Engineer: Which surface of the target does this antibody cover?

Analyst: It covers a patch of loops and short helical stretches on protein disulfide isomerase PDI5 from Hexamita inflata, where acidic side chains lie near an exposed leucine. All structures here are computed, and each mutation's effect is inferred from a prediction rather than measured.

Engineer: The target sequence is: MFLLSVNILMATDITGDIDNELMKEQWTFVRFYAPWCAYTQISESKWNQLTESYGDKVRFVDVNCKQLGTKICKEKYDVRGYPAFKLYKNGRYFDLFKATLPRELDVFTEWLNRATSNRRDY

The starting antibody Fv is: VH: EVQLVESGAEVKKPGSSVKVSCKASGGTLDNYFVSWVRQAPGQGLEWMGGIVPIYDKTNYAQKFQGRVTITADRSTSTVYMELSGLRSEDTAVYYCARSPDMYKRVEMELWGRGTLVTVSS VL: QSVLTQPPSASGTPGQRVTISCSGSSSNIGTRYVYWYQQLPGTAPKLLIYRDDQRPSGVPDRFSGSKSGTSASLAISGLRSEDEADYYCATIETSTNSGVFGGGTKLTVL

The two are predicted to dock like this:
Amino acid sequence: MFLLSVNILMATDITGDIDNELMKEQWTFVRFYAPWCAYTQISESKWNQLTESYGDKVRFVDVNCKQLGTKICKEKYDVRGYPAFKLYKNGRYFDLFKATLPRELDVFTEWLNRATSNRRDY
Amino acid sequence: EVQLVESGAEVKKPGSSVKVSCKASGGTLDNYFVSWVRQAPGQGLEWMGGIVPIYDKTNYAQKFQGRVTITADRSTSTVYMELSGLRSEDTAVYYCARSPDMYKRVEMELWGRGTLVTVSS
Amino acid sequence: QSVLTQPPSASGTPGQRVTISCSGSSSNIGTRYVYWYQQLPGTAPKLLIYRDDQRPSGVPDRFSGSKSGTSASLAISGLRSEDEADYYCATIETSTNSGVFGGGTKLTVL
């Protein structure tokens, strides 16, 4: 059941140029994933729906930790499990969508609304 | 330089439909969000919806859902807006506008001149 | 009535600083980028401010945008007679995933 209409905007893979790609927009929400983990795609349609509905403010991107290397993901990007969802502000790590949160469209949306509207760096 | 060329003014009767065109001259619309915005005489701007032509992906304002259809012809770099069930309050100037990419729905940096649609009996 | 509230009019004299407010909610201004448009009489709107506080090329730096909470503001310093126009704020309404405009502010330069 993976052959749905191709009318869905898709998240960009930035594995080859992460640091530059993180600087392109004020807000970038990154899914760090491993292809061997089936659950990295548990919300592929939901991930693409986030891009469609919230892509005007938040850039949604993918990093393939098999391609990059799991050691680099762990040591440089502090990825401790897959998938990991991290928010960056102007190229700098800002916040983590905790693994205990449901990976549902409304949960992602409300979390992003709060994270991108709150001042956290006094 | 890219320009948006809209079709000419139209006079329509209540209950009919109108289809306004917006053609990119000197460029493409394929990978951009293209919006339709209207303005009744003496009134403010009203976002109607838009399309990303390469994906044929539309977004409609709730007020116009069911009456508006936005389509694209990629071979001619043209976007269309069709509004059905016309009423006198649909008398307005209809603008097309292009955003800088397919994600920025209300960042309209390039505008057509507008098309006056008059609905009268 | 728009979900974004602007004063219907504003005025100032040449050289003065004028601000135009745009009041919304947490589902729009509070969480999404705000844009400002200038519409000179008889012309199409022109993008004046994007992504809360950025100016397109060709827009003078005497135009500035800001946002606090659920309100946005357009400031025009060094007011000139050519600034006499209608000004609209715009953003995304999250609950409907749609663009919205404010009702507009007619700026008169006295």

Numbering is sequential along each chain. HC and LC mark the binder's heavy and light chains, and unmarked residues are the target's.

The first variant takes HC Tyr103 to Arg, LC Arg32 to Asn and LC Tyr33 to Arg. HC Tyr103, in CDR-H3, packs against Leu9, Thr51 and Gly55. In CDR-L1, LC Arg32 touches Tyr54, hydrogen-bonds to the Ser53 backbone and pairs with Asp56, while LC Tyr33 bonds to Gln26 and rests on Asp56 and Lys57. Does this strengthen binding?

Analyst: No, predicted binding gets far weaker, with no reliable pose. Losing two aromatic rings and a salt bridge together probably removes too much. The start remains the current lead.

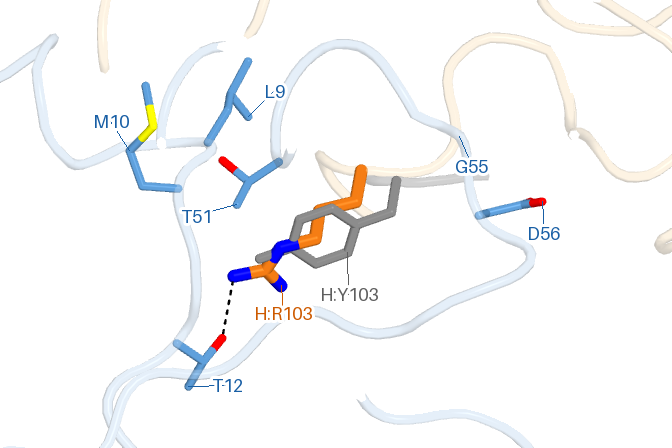
HC Tyr103 to Arg near Leu9, Thr51 and Gly55, with the old side chain gray, the new one orange and target residues blue. The close-ups each come from a single predicted structure, whose polar contacts are dashed; some don't hold up in repeat predictions, and the text doesn't count them.

Engineer: Take HC Tyr55 to Trp and HC Asp56 to Arg in CDR-H2, with LC Ile92 to Thr in CDR-L3. The tyrosine lies against Leu9, the aspartate grazes Asn7, and the isoleucine grazes target Asp56. Good idea or bad?

Analyst: Bad; predicted affinity drops sharply and the placement becomes uncertain. Two larger side chains may crowd the loop carrying Leu9.

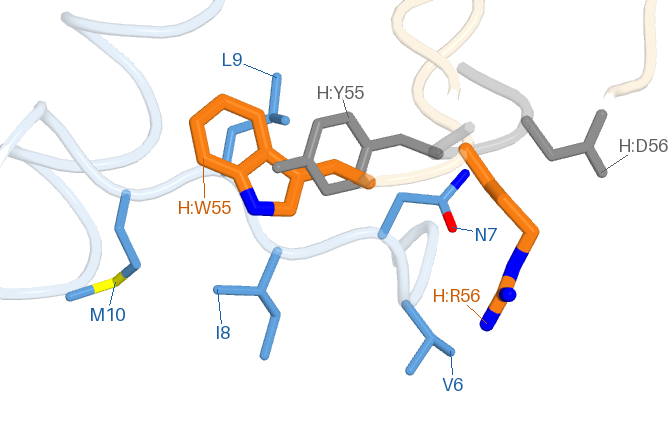
HC Tyr55 to Trp and HC Asp56 to Arg beside the target stretch from Val6 to Met10.

Engineer: Does HC Tyr103 to Thr with LC Tyr33 to Arg improve binding, or is it a liability? These are the rings against Leu9 and Lys57, respectively.

Analyst: It's a large predicted liability, leaving no trustworthy pose even with LC Arg32 intact. Threonine likely cannot span the tyrosine's contacts, and arginine may repel Lys57.

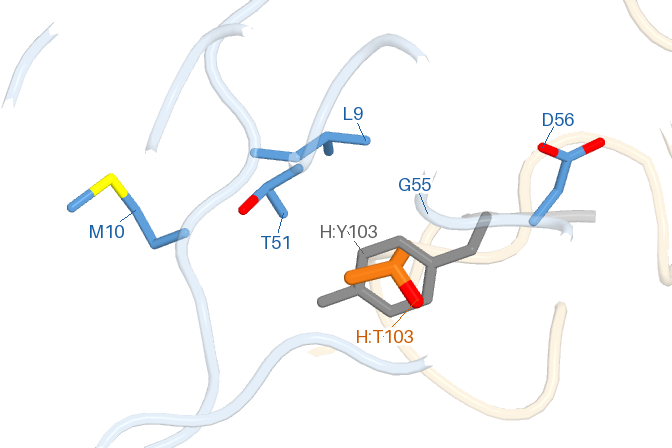
HC Tyr103 to Thr near Leu9, Thr51 and Gly55.

Engineer: Consider HC Asp56 to Asn, HC Lys57 to Ser and LC Thr94 to Ile. The aspartate skims Asn7, the lysine forms a salt bridge with Glu52, and the threonine has no steady contact. Does the modelled complex tighten or loosen?

Analyst: It loosens greatly, and no clear pose emerges. Serine is probably too short to engage Glu52, though the mutations aren't tested separately.

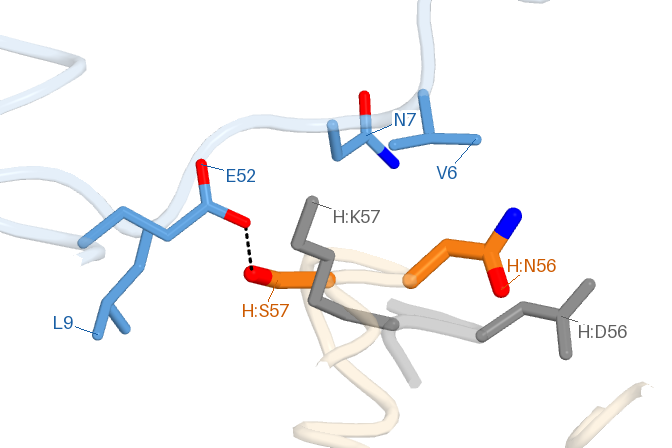
HC Lys57 to Ser and HC Asp56 to Asn near Asn7, Leu9 and Glu52.

Engineer: LC Tyr33 to Phe removes the hydroxyl from the ring that meets Gln26, Asp56 and Lys57. LC Asn97 to Thr changes a residue that brushes Ser53. Keep or toss?

Analyst: Either; predicted binding is about the same, so the current lead stays. The phenylalanine keeps only the Lys57 contact, the threonine packs against Ser53, and LC Ile92 settles on Asp56. HC Lys104 loses its packing on Asp56, and HC Arg105 its salt bridge there. Gains may offset losses, and the Gln26 hydrogen bond looks dispensable.

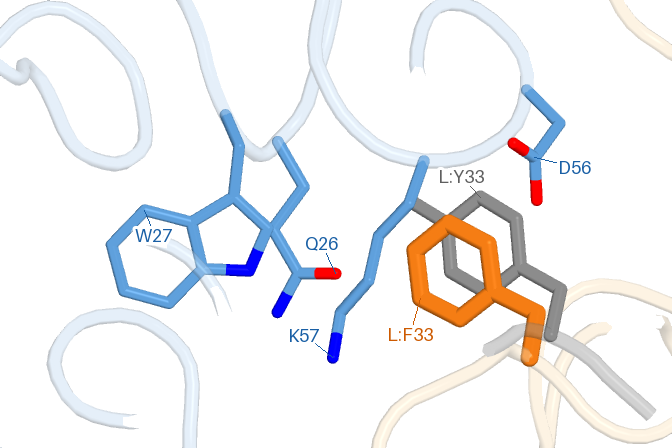
LC Tyr33 to Phe near Gln26, Asp56 and Lys57.

Engineer: Now LC Thr31 to Gly, LC Arg32 to Asp and LC Tyr33 to Trp. The threonine makes a backbone hydrogen bond with Lys57 and touches Asn113, while the other two both contact Asp56. Is binding stronger?

Analyst: No, it is predicted to be much weaker, without a dependable pose. An acid replacing the salt-bridge partner of Asp56 likely repels it, and tryptophan may not fit.

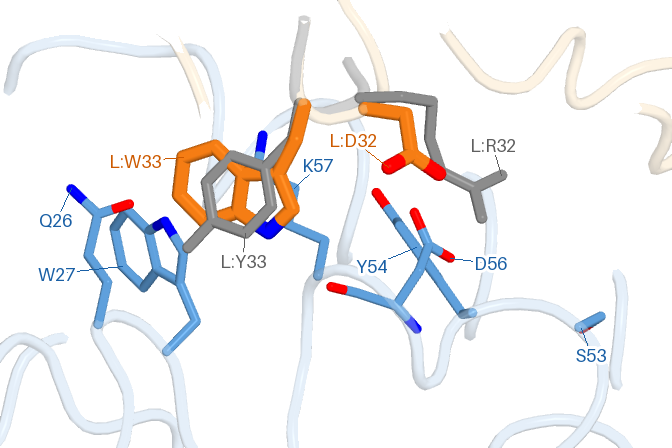
LC Tyr33 to Trp and LC Arg32 to Asp near Tyr54, Asp56 and Lys57, with the variant laid onto the earlier pose.

Engineer: What about HC Asp56 to Gly, at the faint Asn7 contact, and HC Lys57 to His, at the Glu52 salt bridge? Good idea or bad?

Analyst: Good; predicted affinity rises, and both mutations enter the current lead. The glycine still grazes Asn7, and the histidine packs against Leu9 and Glu52. HC Lys104 and LC Tyr33 stop packing on target Asp56. Glycine may help by relaxing the loop or removing negative charge near an acidic surface, but this pair doesn't separate the two effects from histidine's.

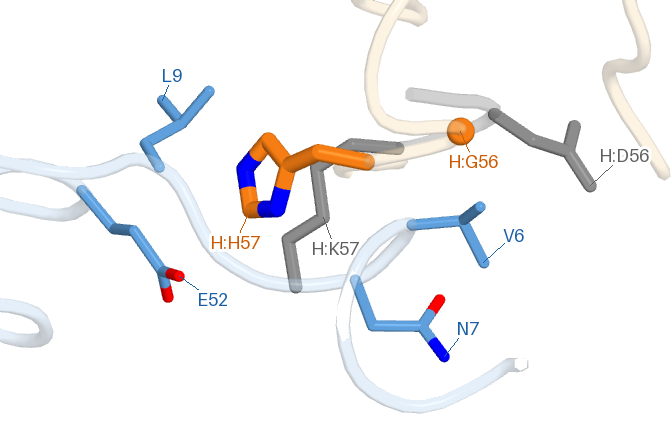
HC Lys57 to His and HC Asp56 to Gly near Asn7, Leu9 and Glu52.

Engineer: Do HC Arg105 to Tyr and LC Arg51 to Asn help, or are they a liability? The first arginine bonds to the Ser53 backbone and holds Asp56 by a salt bridge and a backbone hydrogen bond. The second, in CDR-L2, pairs with Glu25.

Analyst: They're a severe predicted liability, and the pose is unresolved. Two target acids each lose a positive partner, which plausibly explains it.

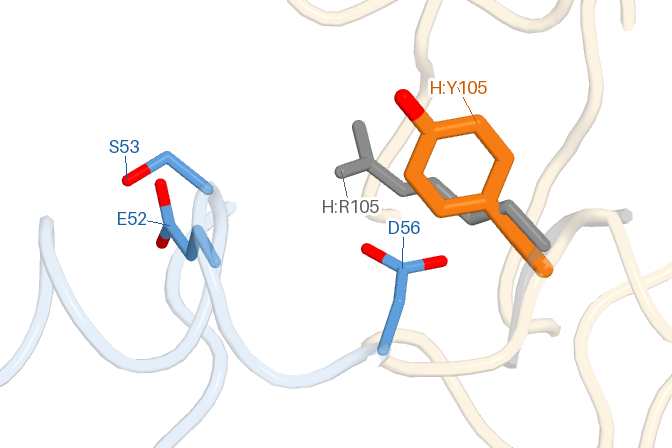
HC Arg105 to Tyr near Glu52, Ser53 and Asp56, with the variant laid onto the earlier pose.

Engineer: Take HC Tyr103 to Gly, LC Arg32 to Leu and LC Asn97 to Gly. In the current lead, the tyrosine adds a hydrogen bond to the Met10 backbone to its packing. The arginine contacts Ser53, Tyr54 and Asp56, and the asparagine rests on Ser53. Tighter or looser?

Analyst: The modelled complex is far looser, and the binder sits differently. HC Gly103 bonds backbone to backbone with Ile18, LC Leu32 lies against Ile14 and Glu21, and LC Gly97 skims Gly16 and Gln67. The move suggests too little remains to hold the original site.

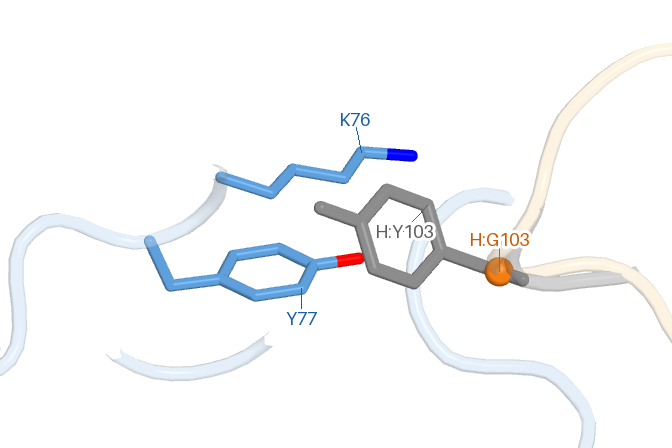
HC Tyr103 to Gly near Lys76 and Tyr77, with the old binder laid onto the new pose.

Engineer: HC His57 to Lys, HC Lys104 to Arg and LC Gln54 to Asn: keep or toss? The histidine touches Leu9 and Glu52, the lysine pairs with Glu25, and the glutamine has no stable contact.

Analyst: Toss; predicted binding worsens. Yet HC Lys57 regains the Glu52 salt bridge, and HC Arg104 keeps Glu25 while packing on Asp56 and bonding to its backbone. HC Met102 gains packing on Leu9, HC Asp101 no longer sits close to the like-charged Glu25, and LC Asn54 stays clear of the target. These contacts don't explain the decline.

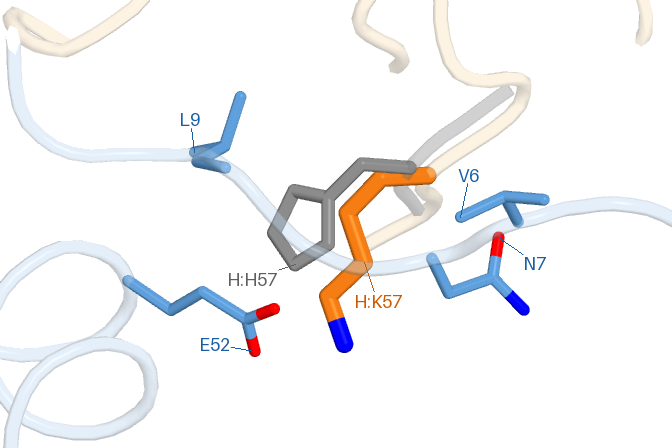
HC His57 to Lys near Leu9 and Glu52.

Engineer: Does LC Tyr33 to Arg with LC Thr94 to His strengthen binding? The tyrosine bonds to Gln26 and lies against Lys57, and the threonine just reaches Thr109.

Analyst: No, predicted binding weakens greatly, with no credible pose. Every variant so far with arginine at LC position 33 fares this way, consistent with repulsion from Lys57, although it never appears alone.

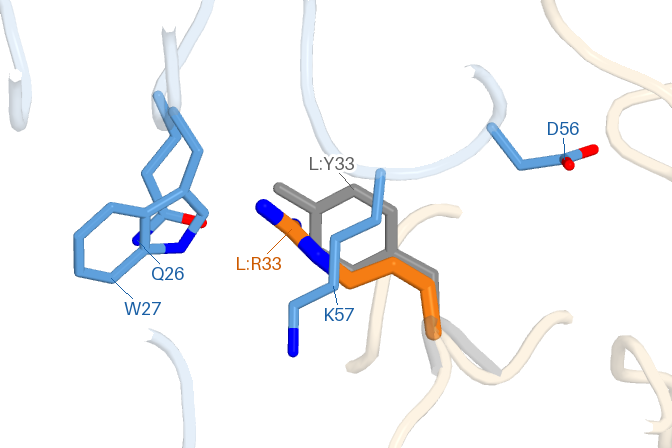
LC Tyr33 to Arg near Gln26 and Lys57, with the variant laid onto the earlier pose.

Engineer: Consider HC Tyr55 to Val, HC His57 to Asp and HC Tyr103 to Gln. All three old rings touch Leu9, and the histidine also meets Glu52. Good idea or bad?

Analyst: Bad; expected affinity falls steeply and the binder finds no settled position. This likely strips the cover from Leu9 while setting an acid against Glu52.

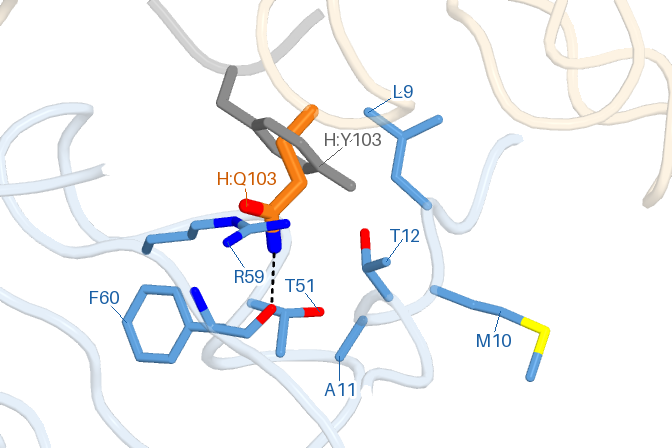
HC Tyr103 to Gln near Leu9, Met10 and Thr51.

Engineer: HC Tyr103 to Val changes the residue contacting Leu9, Met10, Thr51 and Gly55. LC Gly30 to Ala changes one that skims Ser117. Improvement or liability?

Analyst: A major liability in the prediction, with no convincing pose. Valine is hydrophobic but lacks tyrosine's reach and hydroxyl, making it the likelier cause. Alanine could also strain a turn that needs glycine.

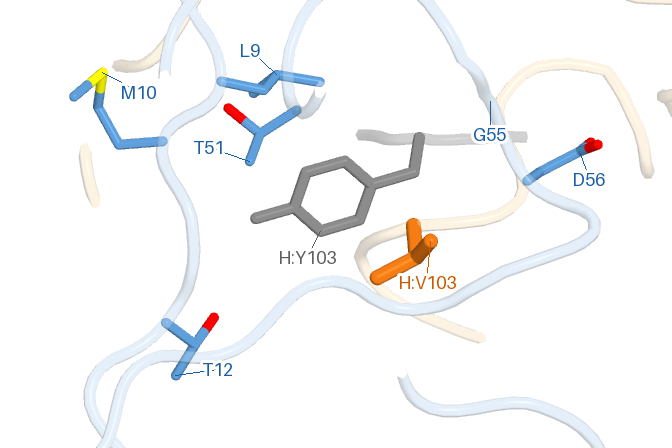
HC Tyr103 to Val near Leu9, Met10, Thr51 and Gly55.

Engineer: Next come HC His57 to Lys, HC Met108 to Leu and LC Thr94 to Val. The histidine rests on Leu9 and Glu52, the methionine in CDR-H3 has no steady contact, and the threonine grazes Thr109. Does the modelled complex tighten or loosen?

Analyst: It tightens, and this becomes the current lead, with HC Gly56 retained. HC Lys57 restores the Glu52 salt bridge, and HC Lys104 packs on target Asp56 again. Neither the leucine nor the valine touches the target consistently, so they may act through loop shape. The same lysine appears in an earlier, weaker variant, so it can't take the credit alone.

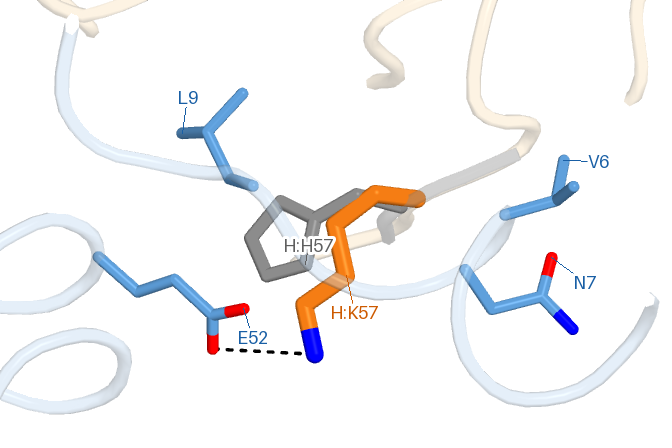
HC His57 to Lys beside Asn7, Leu9 and Glu52.

Engineer: HC Tyr55 to Trp, HC Tyr103 to Trp and LC Arg51 to Tyr: keep or toss? Both tyrosines lie against Leu9, and the arginine pairs with Glu25.

Analyst: Toss; predicted binding is far worse and the pose is uncertain. Larger rings may overfill the space around Leu9, and tyrosine cannot replace the salt bridge.

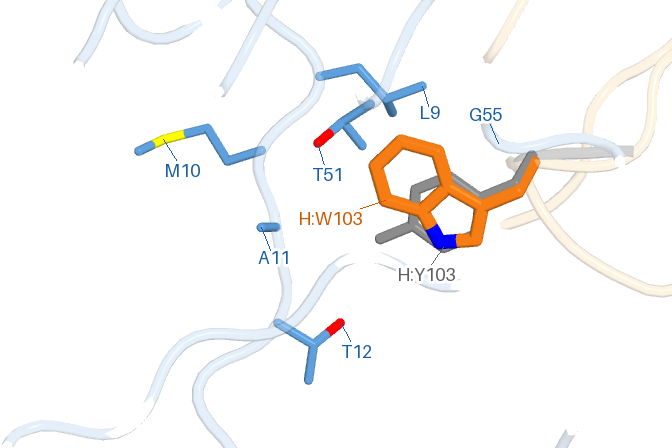
HC Tyr103 to Trp near Leu9, Met10 and Thr51, with the variant laid onto the earlier pose.

Engineer: Do HC Lys104 to Gly and LC Thr31 to Glu strengthen binding? The lysine pairs with Glu25 and touches Asp56, and the threonine contacts Lys57 and Asn113.

Analyst: No, computed binding is much weaker, with no reliable placement. Removing a positive charge and adding a negative one probably suits this acidic patch poorly.

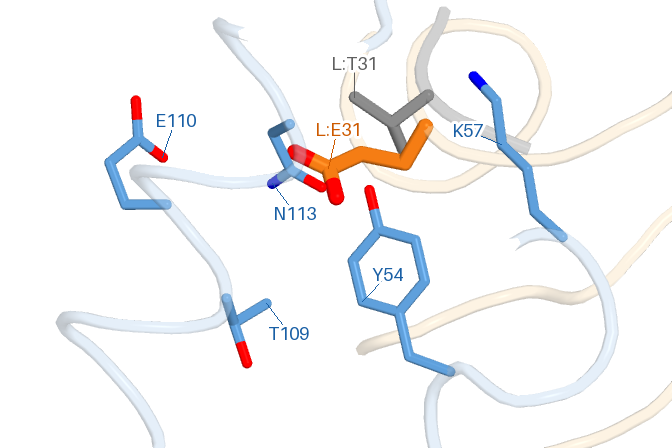
LC Thr31 to Glu near Lys57, Glu110 and Asn113, with the variant laid onto the earlier pose.

Engineer: What of HC Met102 to Tyr and LC Ile92 to Arg? The methionine now only brushes Leu9, and the isoleucine packs against Asp56. Good idea or bad?

Analyst: Bad; predicted affinity drops. The new tyrosine hydrogen-bonds to Thr12 and the Met10 backbone, while the arginine only skims Glu52 through Asp56. HC Arg105 gains a bond to the Glu52 backbone. HC Tyr103 shifts to Glu25 and Arg59, giving up Met10, Thr51 and Gly55, and that displacement may outweigh the new bonds.

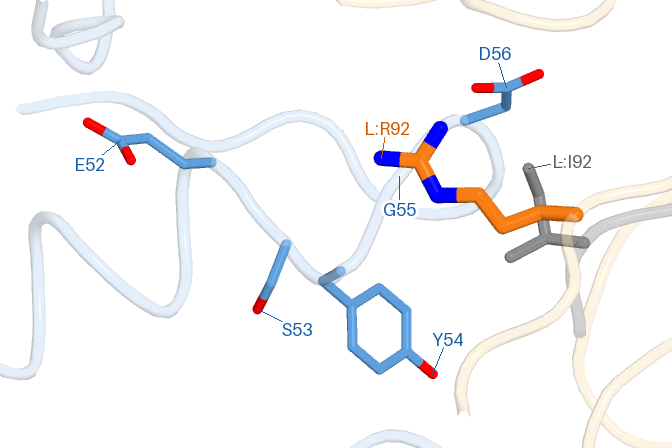
LC Ile92 to Arg beside the target stretch from Glu52 to Asp56.

Engineer: Which design is best overall?

Analyst: The current lead, which differs from the start by HC Asp56 to Gly, HC Met108 to Leu and LC Thr94 to Val. Its predicted binding is far better than the start's, though the modelled interface is only moderately confident.

Its sequence is: VH: EVQLVESGAEVKKPGSSVKVSCKASGGTLDNYFVSWVRQAPGQGLEWMGGIVPIYGKTNYAQKFQGRVTITADRSTSTVYMELSGLRSEDTAVYYCARSPDMYKRVELELWGRGTLVTVSS VL: QSVLTQPPSASGTPGQRVTISCSGSSSNIGTRYVYWYQQLPGTAPKLLIYRDDQRPSGVPDRFSGSKSGTSASLAISGLRSEDEADYYCATIEVSTNSGVFGGGTKLTVL

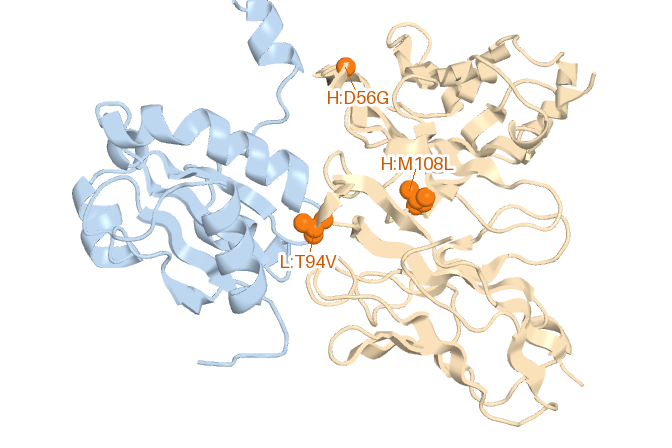
The whole final complex, with the target pale blue, the binder pale orange and side chains that differ from the start as orange spheres.

Engineer: What does this target want from a binder?

Analyst: The predictions favor tyrosines at HC 55 and HC 103 against Leu9, the latter also reaching Met10, Thr51 and Gly55. They favor positive partners for the acids: HC Lys104 and LC Arg51 for Glu25, HC Arg105 for Asp56, and HC Lys57 for Glu52, where histidine also works. LC Thr31 and LC Arg32 hold the edge around Tyr54 and Asn113, and LC 33 suits tyrosine or phenylalanine against Lys57. Both improved designs have glycine at HC 56.

They disfavor shrinking, enlarging or displacing the tyrosines around Leu9, adding acids or removing those positive charges, and placing arginine beside target Lys57. Extra contacts alone don't ensure better predicted binding, and because the mutations come in groups, each single-position preference is an inference.